Client: The target is a MarR-family transcriptional regulator from Streptomyces.

Target sequence: MASTEGSETGGTAPGRVPGDAQSFARALRRTNGEINRLVHGFALAQGLHPTDVQALSVVLDSPEPLTPGRLREHLGLTSGAVTACLDRLERAGHIRRSRESTDRRVVHVHYVEGAKAAARSYFMPLAQAAERARQRFDAEELAAAVRFLDALNEELGDLRVPRR

Starting minibinder: PISFLEFPFIYVFFMKNPDKKLDPETAEELKAYFEEEIRKLRKSGNPENEEYLRELERMYREFLEKLRRQ

Predicted starting complex, target first:
Amino acid sequence: MASTEGSETGGTAPGRVPGDAQSFARALRRTNGEINRLVHGFALAQGLHPTDVQALSVVLDSPEPLTPGRLREHLGLTSGAVTACLDRLERAGHIRRSRESTDRRVVHVHYVEGAKAAARSYFMPLAQAAERARQRFDAEELAAAVRFLDALNEELGDLRVPRR
Amino acid sequence: PISFLEFPFIYVFFMKNPDKKLDPETAEELKAYFEEEIRKLRKSGNPENEEYLRELERMYREFLEKLRRQ
């Protein structure tokens, strides 16, 4: 059930209670919005669509070369949409595709090494901002935050979007 | 193994905090990450990669220097 934002009750110390459900929901929405804004900015700078940046992130984060099928599973896209995405990324010089020598039907997606400079210039400032934020908290607080994120990611990862 | 997306967070954590130490396992993983990335760039020989290669080599030297002092 969707809900509208509530207003705070009047009193001598107006303000939201940290850690309540509304505050968590608002903080998560804001964090997601900030990340999406940065993804959009990077996509524009590279002549890509935001979905293409999502695909790049999956390729960059993978310890082994991915097949288009595995990439499709990660992104939740149709095979046609993945093909179009890979075509754009290859034309833009961000990936290359290779065929396996023993089975030419097997295609692997590789990030082009030289194109990593642009991706690193995008992610390094994010890491710096994150570290500045982390420095305001002690180890126990950070451990609790990571435990919360791990729990949230498990619950989100278990969600299935049925049909169509 | 440390991924491309994890690398900047671990690197910044270690390099931007004078008092923080890196556990031996993570230190070895970061060394391996640097060495493999540098190896790939050198193997390519592409002149367009030279600035990025020099940047990674500089970062690796600074990392090793700090690691030896911890």

Consultant: All structures and outcomes here are computed predictions about the interface, not measurements.

Client: Binder Phe4 rests against target Leu60, Lys116, Ala119, Arg120 and Phe123, while binder Asn49 grazes target Gly114. How should a Phe4Leu, Asn49Leu mutant rank against the start?

Consultant: Far below it in predicted binding, so the start remains the incumbent. Leu4 keeps only target Leu60 and Lys116, and Leu49 meets target Glu113. Losing the ring's broad coverage may be the cost, though the mutations aren't separated.

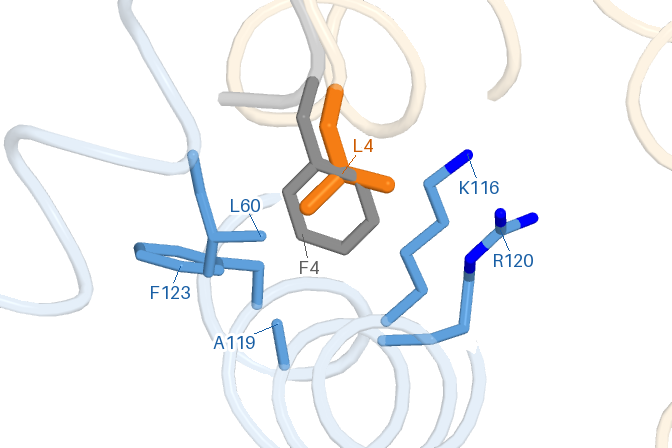
Phe4Leu, with the old side chain gray, the new one orange, and target residues including Leu60, Lys116 and Phe123 blue. In every panel, a dashed line is a polar contact in that particular model; a bond that most other predictions lack is treated as absent in the text.

Client: Binder Phe13 touches target Glu131, Glu37 pairs with target Lys116, and Leu41 touches target Glu113. Do Phe13His, Glu37Tyr and Leu41Ile together weaken or strengthen the association?

Consultant: They are predicted to weaken it greatly. No reliable pose emerges, so the new contacts are unknown. Removing the charge behind a salt bridge could contribute.

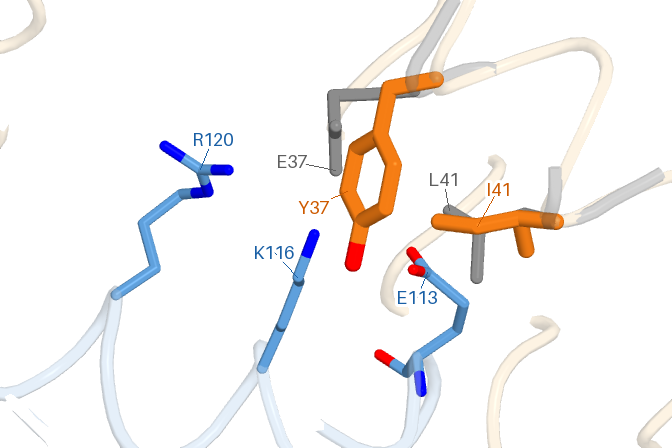
Glu37Tyr and Leu41Ile, overlaid on the earlier pose, near target Glu113, Lys116 and Arg120.

Client: Binder Lys16 only brushes target Gln128 and Gln135. Tell me if Lys16Ser compromises binding.

Consultant: It doesn't; predicted binding strengthens, and this becomes the incumbent. Ser16 merely skims target Glu131 and Gln135, so the contacts don't explain the gain.

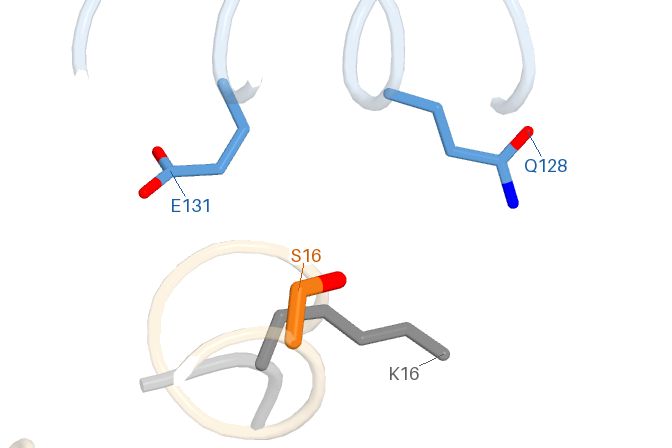
Lys16Ser near target Gln128 and Glu131.

Client: Binder Leu5 lies against target Ser57, Asp61 and Phe123, and Phe13 against target Glu131. Will the target be bound less tightly after Leu5Gln and Phe13Leu?

Consultant: Yes, far less tightly in the prediction. Gln5 keeps those neighbours and hydrogen-bonds to the backbone of target Ser57, while Leu13 hardly reaches target Glu131 and Arg134. Partly burying a polar amide may cost more than the bond repays, but either mutation could be responsible.

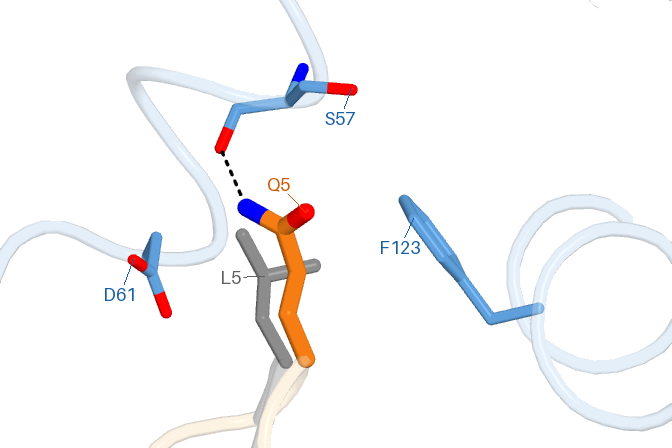
Leu5Gln beside target Ser57, Asp61 and Phe123.

Client: Binder Phe9 covers target Ala127 and Ala130, and Tyr52 covers target Lys116, Ala117 and Arg120. Describe how a Phe9Leu, Tyr52Thr mutant binds compared with the incumbent.

Consultant: It is predicted to bind much more weakly. Leu9 retains only target Ala127, and Thr52 only target Ala117. Alanines leave room on a helix surface for large rings, and these smaller replacements probably underfill it.

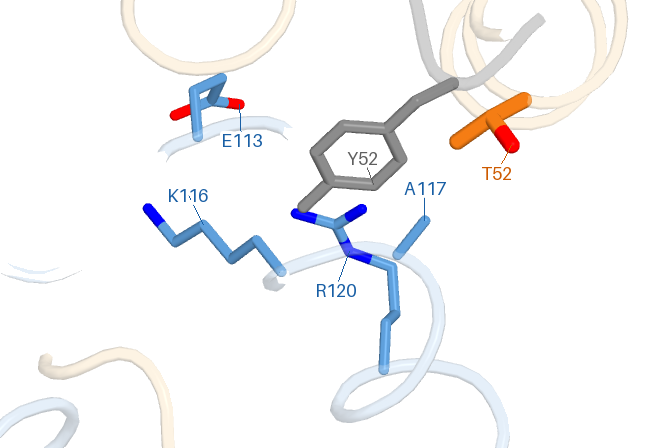
Tyr52Thr with target Glu113, Lys116, Ala117 and Arg120.

Client: Binder Phe4 currently contacts target Leu60, Lys116, Ala119 and Arg120. Should I expect Phe4Ile to leave binding intact, or change it?

Consultant: Expect a change for the worse. Ile4 keeps target Leu60 and Lys116 and adds Tyr111, but loses Ala119 and Arg120. Binder Lys40 also loses its salt bridge to target Glu113. In these surroundings, isoleucine seems not to replace the ring's packing.

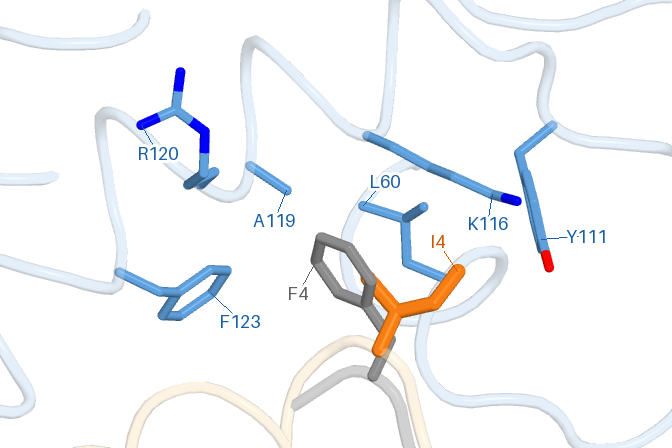
Phe4Ile among target Leu60, Tyr111, Lys116, Ala119 and Arg120.

Client: Binder Lys40 pairs with target Glu113 but sits near the target's positive Lys116. Binder Ser44 has no stable contact, and Leu56 grazes target Arg120. Where should a Lys40Gly, Ser44Glu, Leu56Ile mutant rank?

Consultant: Above the incumbent in predicted binding, so all three carry forward. Gly40 scarcely touches target Glu113, Glu44 hydrogen-bonds to the backbone of target Glu113 and Gly114, and Ile56 settles against target Arg120. The binder backbone at positions 4 and 5 also bonds to target Asp61. New hydrogen bonds and less repulsion plausibly outweigh the salt bridges lost at binder positions 37 and 40.

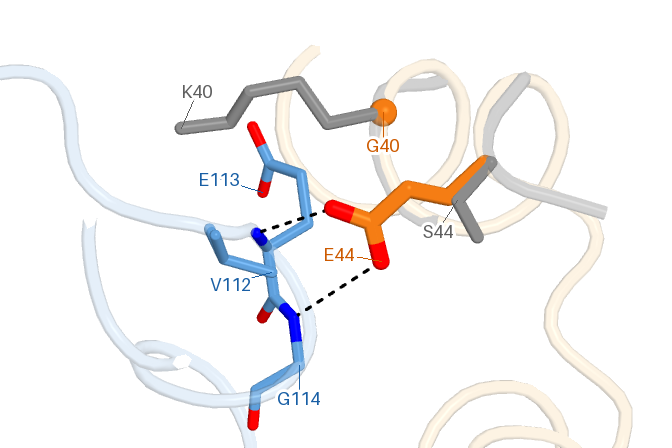
Ser44Glu and Lys40Gly near target Val112, Glu113 and Gly114, with the old binder overlaid on the new pose.

Client: Binder Leu5 has that backbone bond to target Asp61, and Gly40 skims target Glu113. Do Leu5Met and Gly40Ala weaken or strengthen the association?

Consultant: They weaken it, as modelled. Met5 leans on target Asp61 and Ala40 on target Glu113, but binder residues 3, 4 and 5 lose their hydrogen bonds to Asp61. The added methyl at 40 might nudge the binder out of place, though it isn't tested alone.

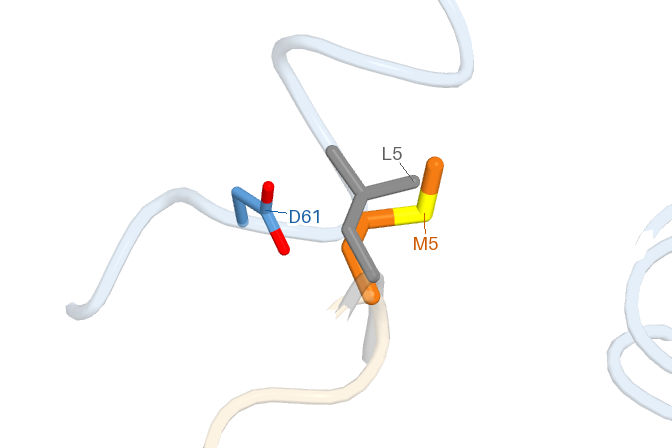
Leu5Met beside target Asp61.

Client: Binder Leu5 bonds to target Asp61, Ile10 has no lasting contact, and Phe13 touches target Glu131. Tell me if Leu5Met, Ile10Thr and Phe13Ala compromise binding.

Consultant: They don't; computed binding improves, making this the incumbent. Met5 keeps the backbone bond, Thr10 stays uninvolved, and Ala13 just brushes target Glu131 and Arg134. Binder Glu37 gains contact with target Ala117, and Tyr52 a backbone hydrogen bond with target Arg120. The benefit may be an indirect reseating, with no single mutation identifiable as the cause.

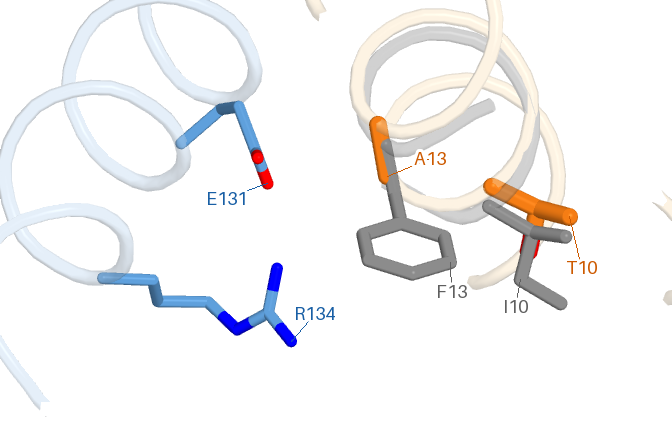
Phe13Ala and Ile10Thr, with target Glu131 and Arg134.

Client: Binder Phe9 covers target Ala127 and Ala130, Glu37 touches target Ala117 and pairs with Arg120, and Gly40 grazes target Glu113. Will binding be less tight after Phe9Met, Glu37Lys and Gly40Glu?

Consultant: Yes, far less tight by prediction, with no dependable pose to inspect. A lysine facing target Arg120 would turn attraction into repulsion, although the other mutations may also hurt.

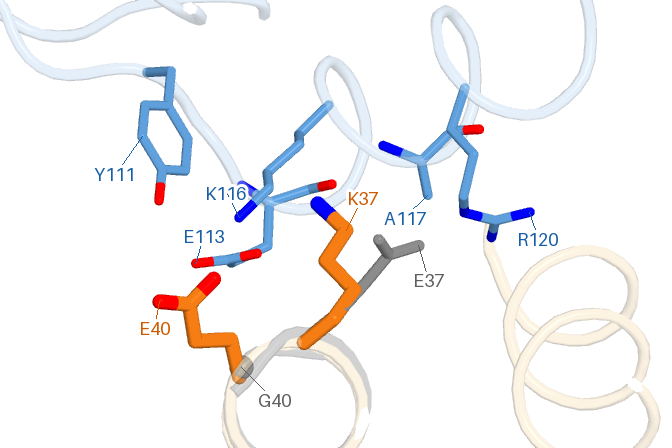
Glu37Lys and Gly40Glu, overlaid on the earlier pose, near target Glu113, Lys116 and Arg120.

Client: Binder Pro8 sits against target Met124. How does the Pro8Leu mutant bind compared with the incumbent?

Consultant: More weakly, the prediction says. Leu8 reaches target Arg120 and Phe123 as well as Met124. However, binder Phe7 loses its contact with target Arg120, and the recent gains at binder Glu37 and Tyr52 vanish. The extra bulk may unseat its neighbours in this setting.

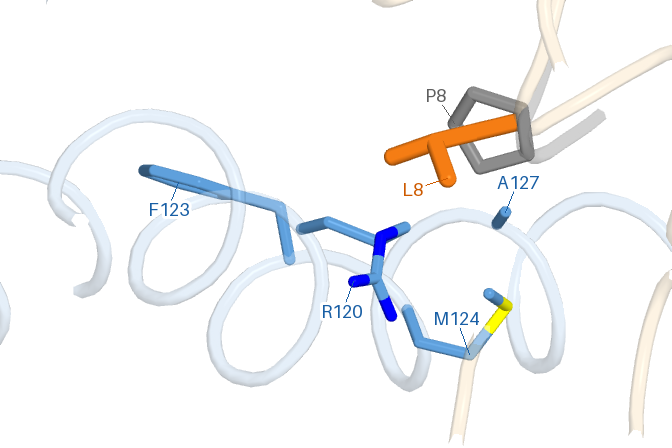
Pro8Leu with target Arg120, Phe123, Met124 and Ala127.

Client: Binder Phe4 contacts target Leu60, Lys116, Ala119 and Arg120; Tyr33 meets target Lys116; and Leu41 meets target Glu113 and Ala117. Should I expect Phe4Ala, Tyr33Pro and Leu41Ile to leave binding intact?

Consultant: No, expect it to become much worse. The mutant cannot be placed with confidence. Alanine removes most of a large packing group, and proline may disrupt the binder's second helix.

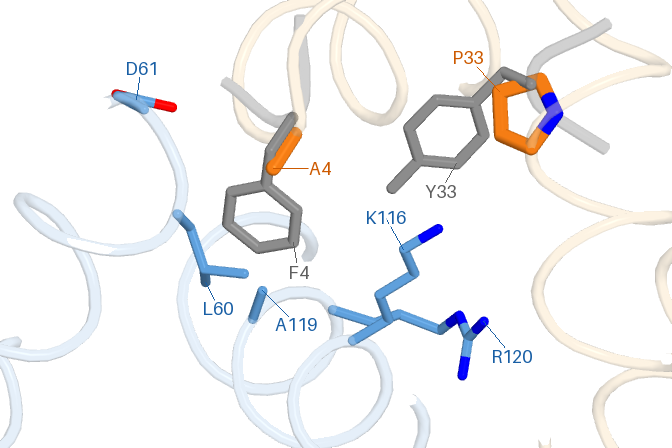
Phe4Ala and Tyr33Pro near target Leu60, Lys116 and Arg120.

Client: Binder Ser3, in a loop, hydrogen-bonds to target Asp61, and Ile56 rests on target Arg120. How should a Ser3Met, Ile56Tyr mutant rank?

Consultant: Far below the incumbent in modelled binding. Met3 finds no steady partner, Tyr56 shifts to target Ala117, and binder Phe4, Tyr33 and Leu41 each lose some packing. Both the missing hydroxyl and the bulkier ring could contribute.

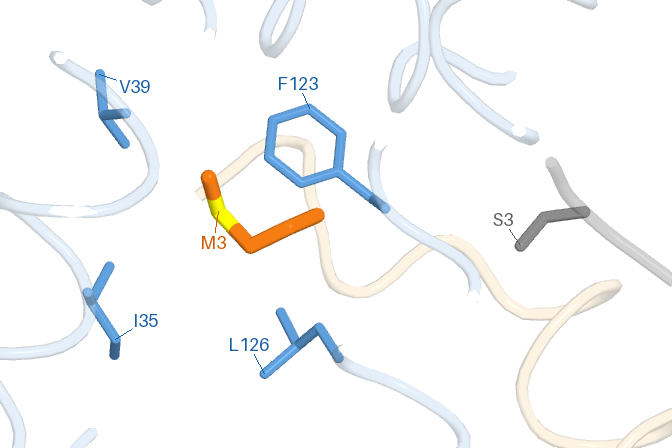
Ser3Met with target Ile35, Val39, Phe123 and Leu126, the old binder overlaid on the new pose.

Client: Binder Asp19 lies in a loop without consistent target contact. Does Asp19Gly weaken or strengthen the association?

Consultant: Neither; predicted binding is about the same, and the incumbent stays. Gly19 doesn't engage the target either, which probably explains it.

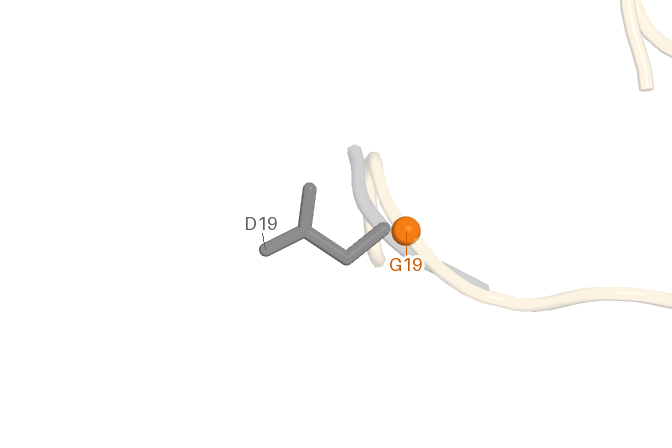
Asp19Gly, with no target residue near enough to draw.

Client: Binder Phe4 still contacts target Leu60, Lys116, Ala119 and Arg120, and Pro8 touches target Met124. Tell me if combining Phe4Ile and Pro8Leu compromises binding.

Consultant: It doesn't; the pair is predicted to strengthen it and is kept. Ile4 lies against target Lys116 and Arg120, and Leu8 against target Arg120, Phe123 and Met124. Binder Met5 gains target Leu126 and Tyr11 gains target Met124, while binder Ser3 and Met5 lose their bonds to target Asp61. Each mutation lost alone, though Phe4Ile did so on an earlier incumbent. The positions are one helical turn apart, so shrinking one may make room for enlarging the other.

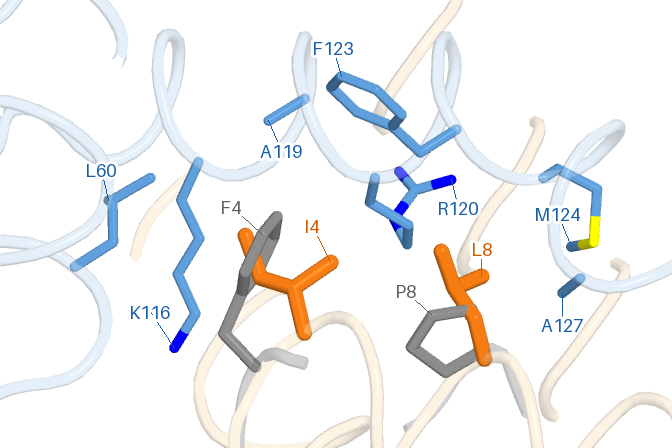
Phe4Ile and Pro8Leu with target Lys116, Arg120, Phe123 and Met124.

Client: Binder Tyr33 meets target Lys116, and Glu36 grazes target Glu113. Binder Tyr52 covers target Ala117, Ala118 and Ser121, with a backbone bond to Arg120. Will the target be held less tightly after Tyr33Phe, Glu36Lys and Tyr52Arg?

Consultant: Yes, far less tightly, as computed. Phe33 and Lys36 keep the old contacts, but Arg52 retains only target Ala117, and binder Glu55 loses a hydrogen bond to target Ser121. Position 52 is the likeliest cause, though not isolated: a flexible cation seems a poor substitute for a ring near target Arg120.

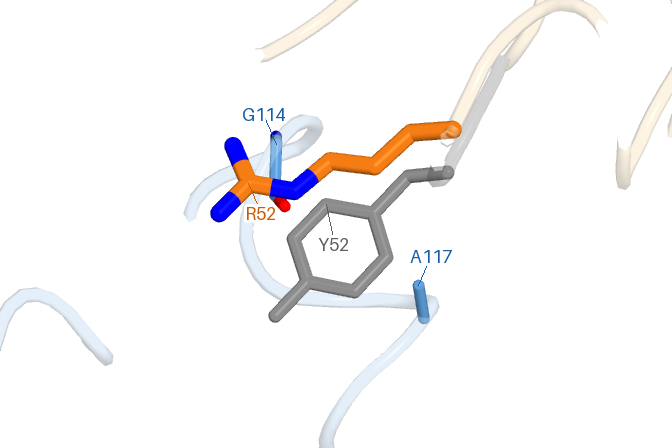
Tyr52Arg near target Gly114 and Ala117, with the old binder overlaid on the new pose.

Client: Which design is best overall?

Consultant: The one carrying Phe4Ile, Leu5Met, Pro8Leu, Ile10Thr, Phe13Ala, Lys16Ser, Lys40Gly, Ser44Glu and Leu56Ile. Its predicted binding is far better than the start's, and its interface is confidently modelled.

Final sequence: PISIMEFLFTYVAFMSNPDKKLDPETAEELKAYFEEEIRGLRKEGNPENEEYLREIERMYREFLEKLRRQ

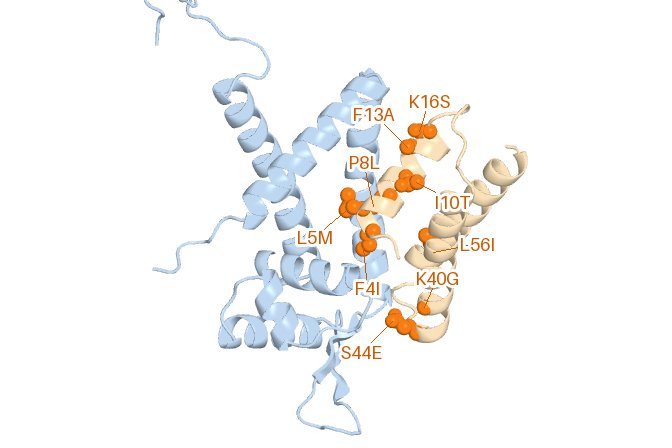
The final complex, with the target pale blue, the binder pale orange and the mutated side chains as orange spheres.

Client: What does this target want from a binder?

Consultant: The predictions favor hydrophobic coverage of the target helix from Lys116 to Ala130. The binder's first helix supplies Ile4 and Leu8 as a pair, supported by Met5, Phe7, Phe9, Tyr11 and Val12. Rings at binder positions 9 and 52 appear to suit the target's alanine patches, whereas 13 and 16 can be small.

They also favor acidic side chains at binder positions 37 and 55 around target Arg120, with Ile56 alongside, and binder Glu44 bonding to the backbone of target Glu113 and Gly114, accompanied by glycine at binder position 40.

They disfavor making Phe4Ile or Pro8Leu alone. Less certainly, because those mutations came in groups, they argue against replacing the rings at binder positions 9 and 52, removing the acid at 37, or placing alanine at 4, glutamine at 5, proline at 33 or tyrosine at 56.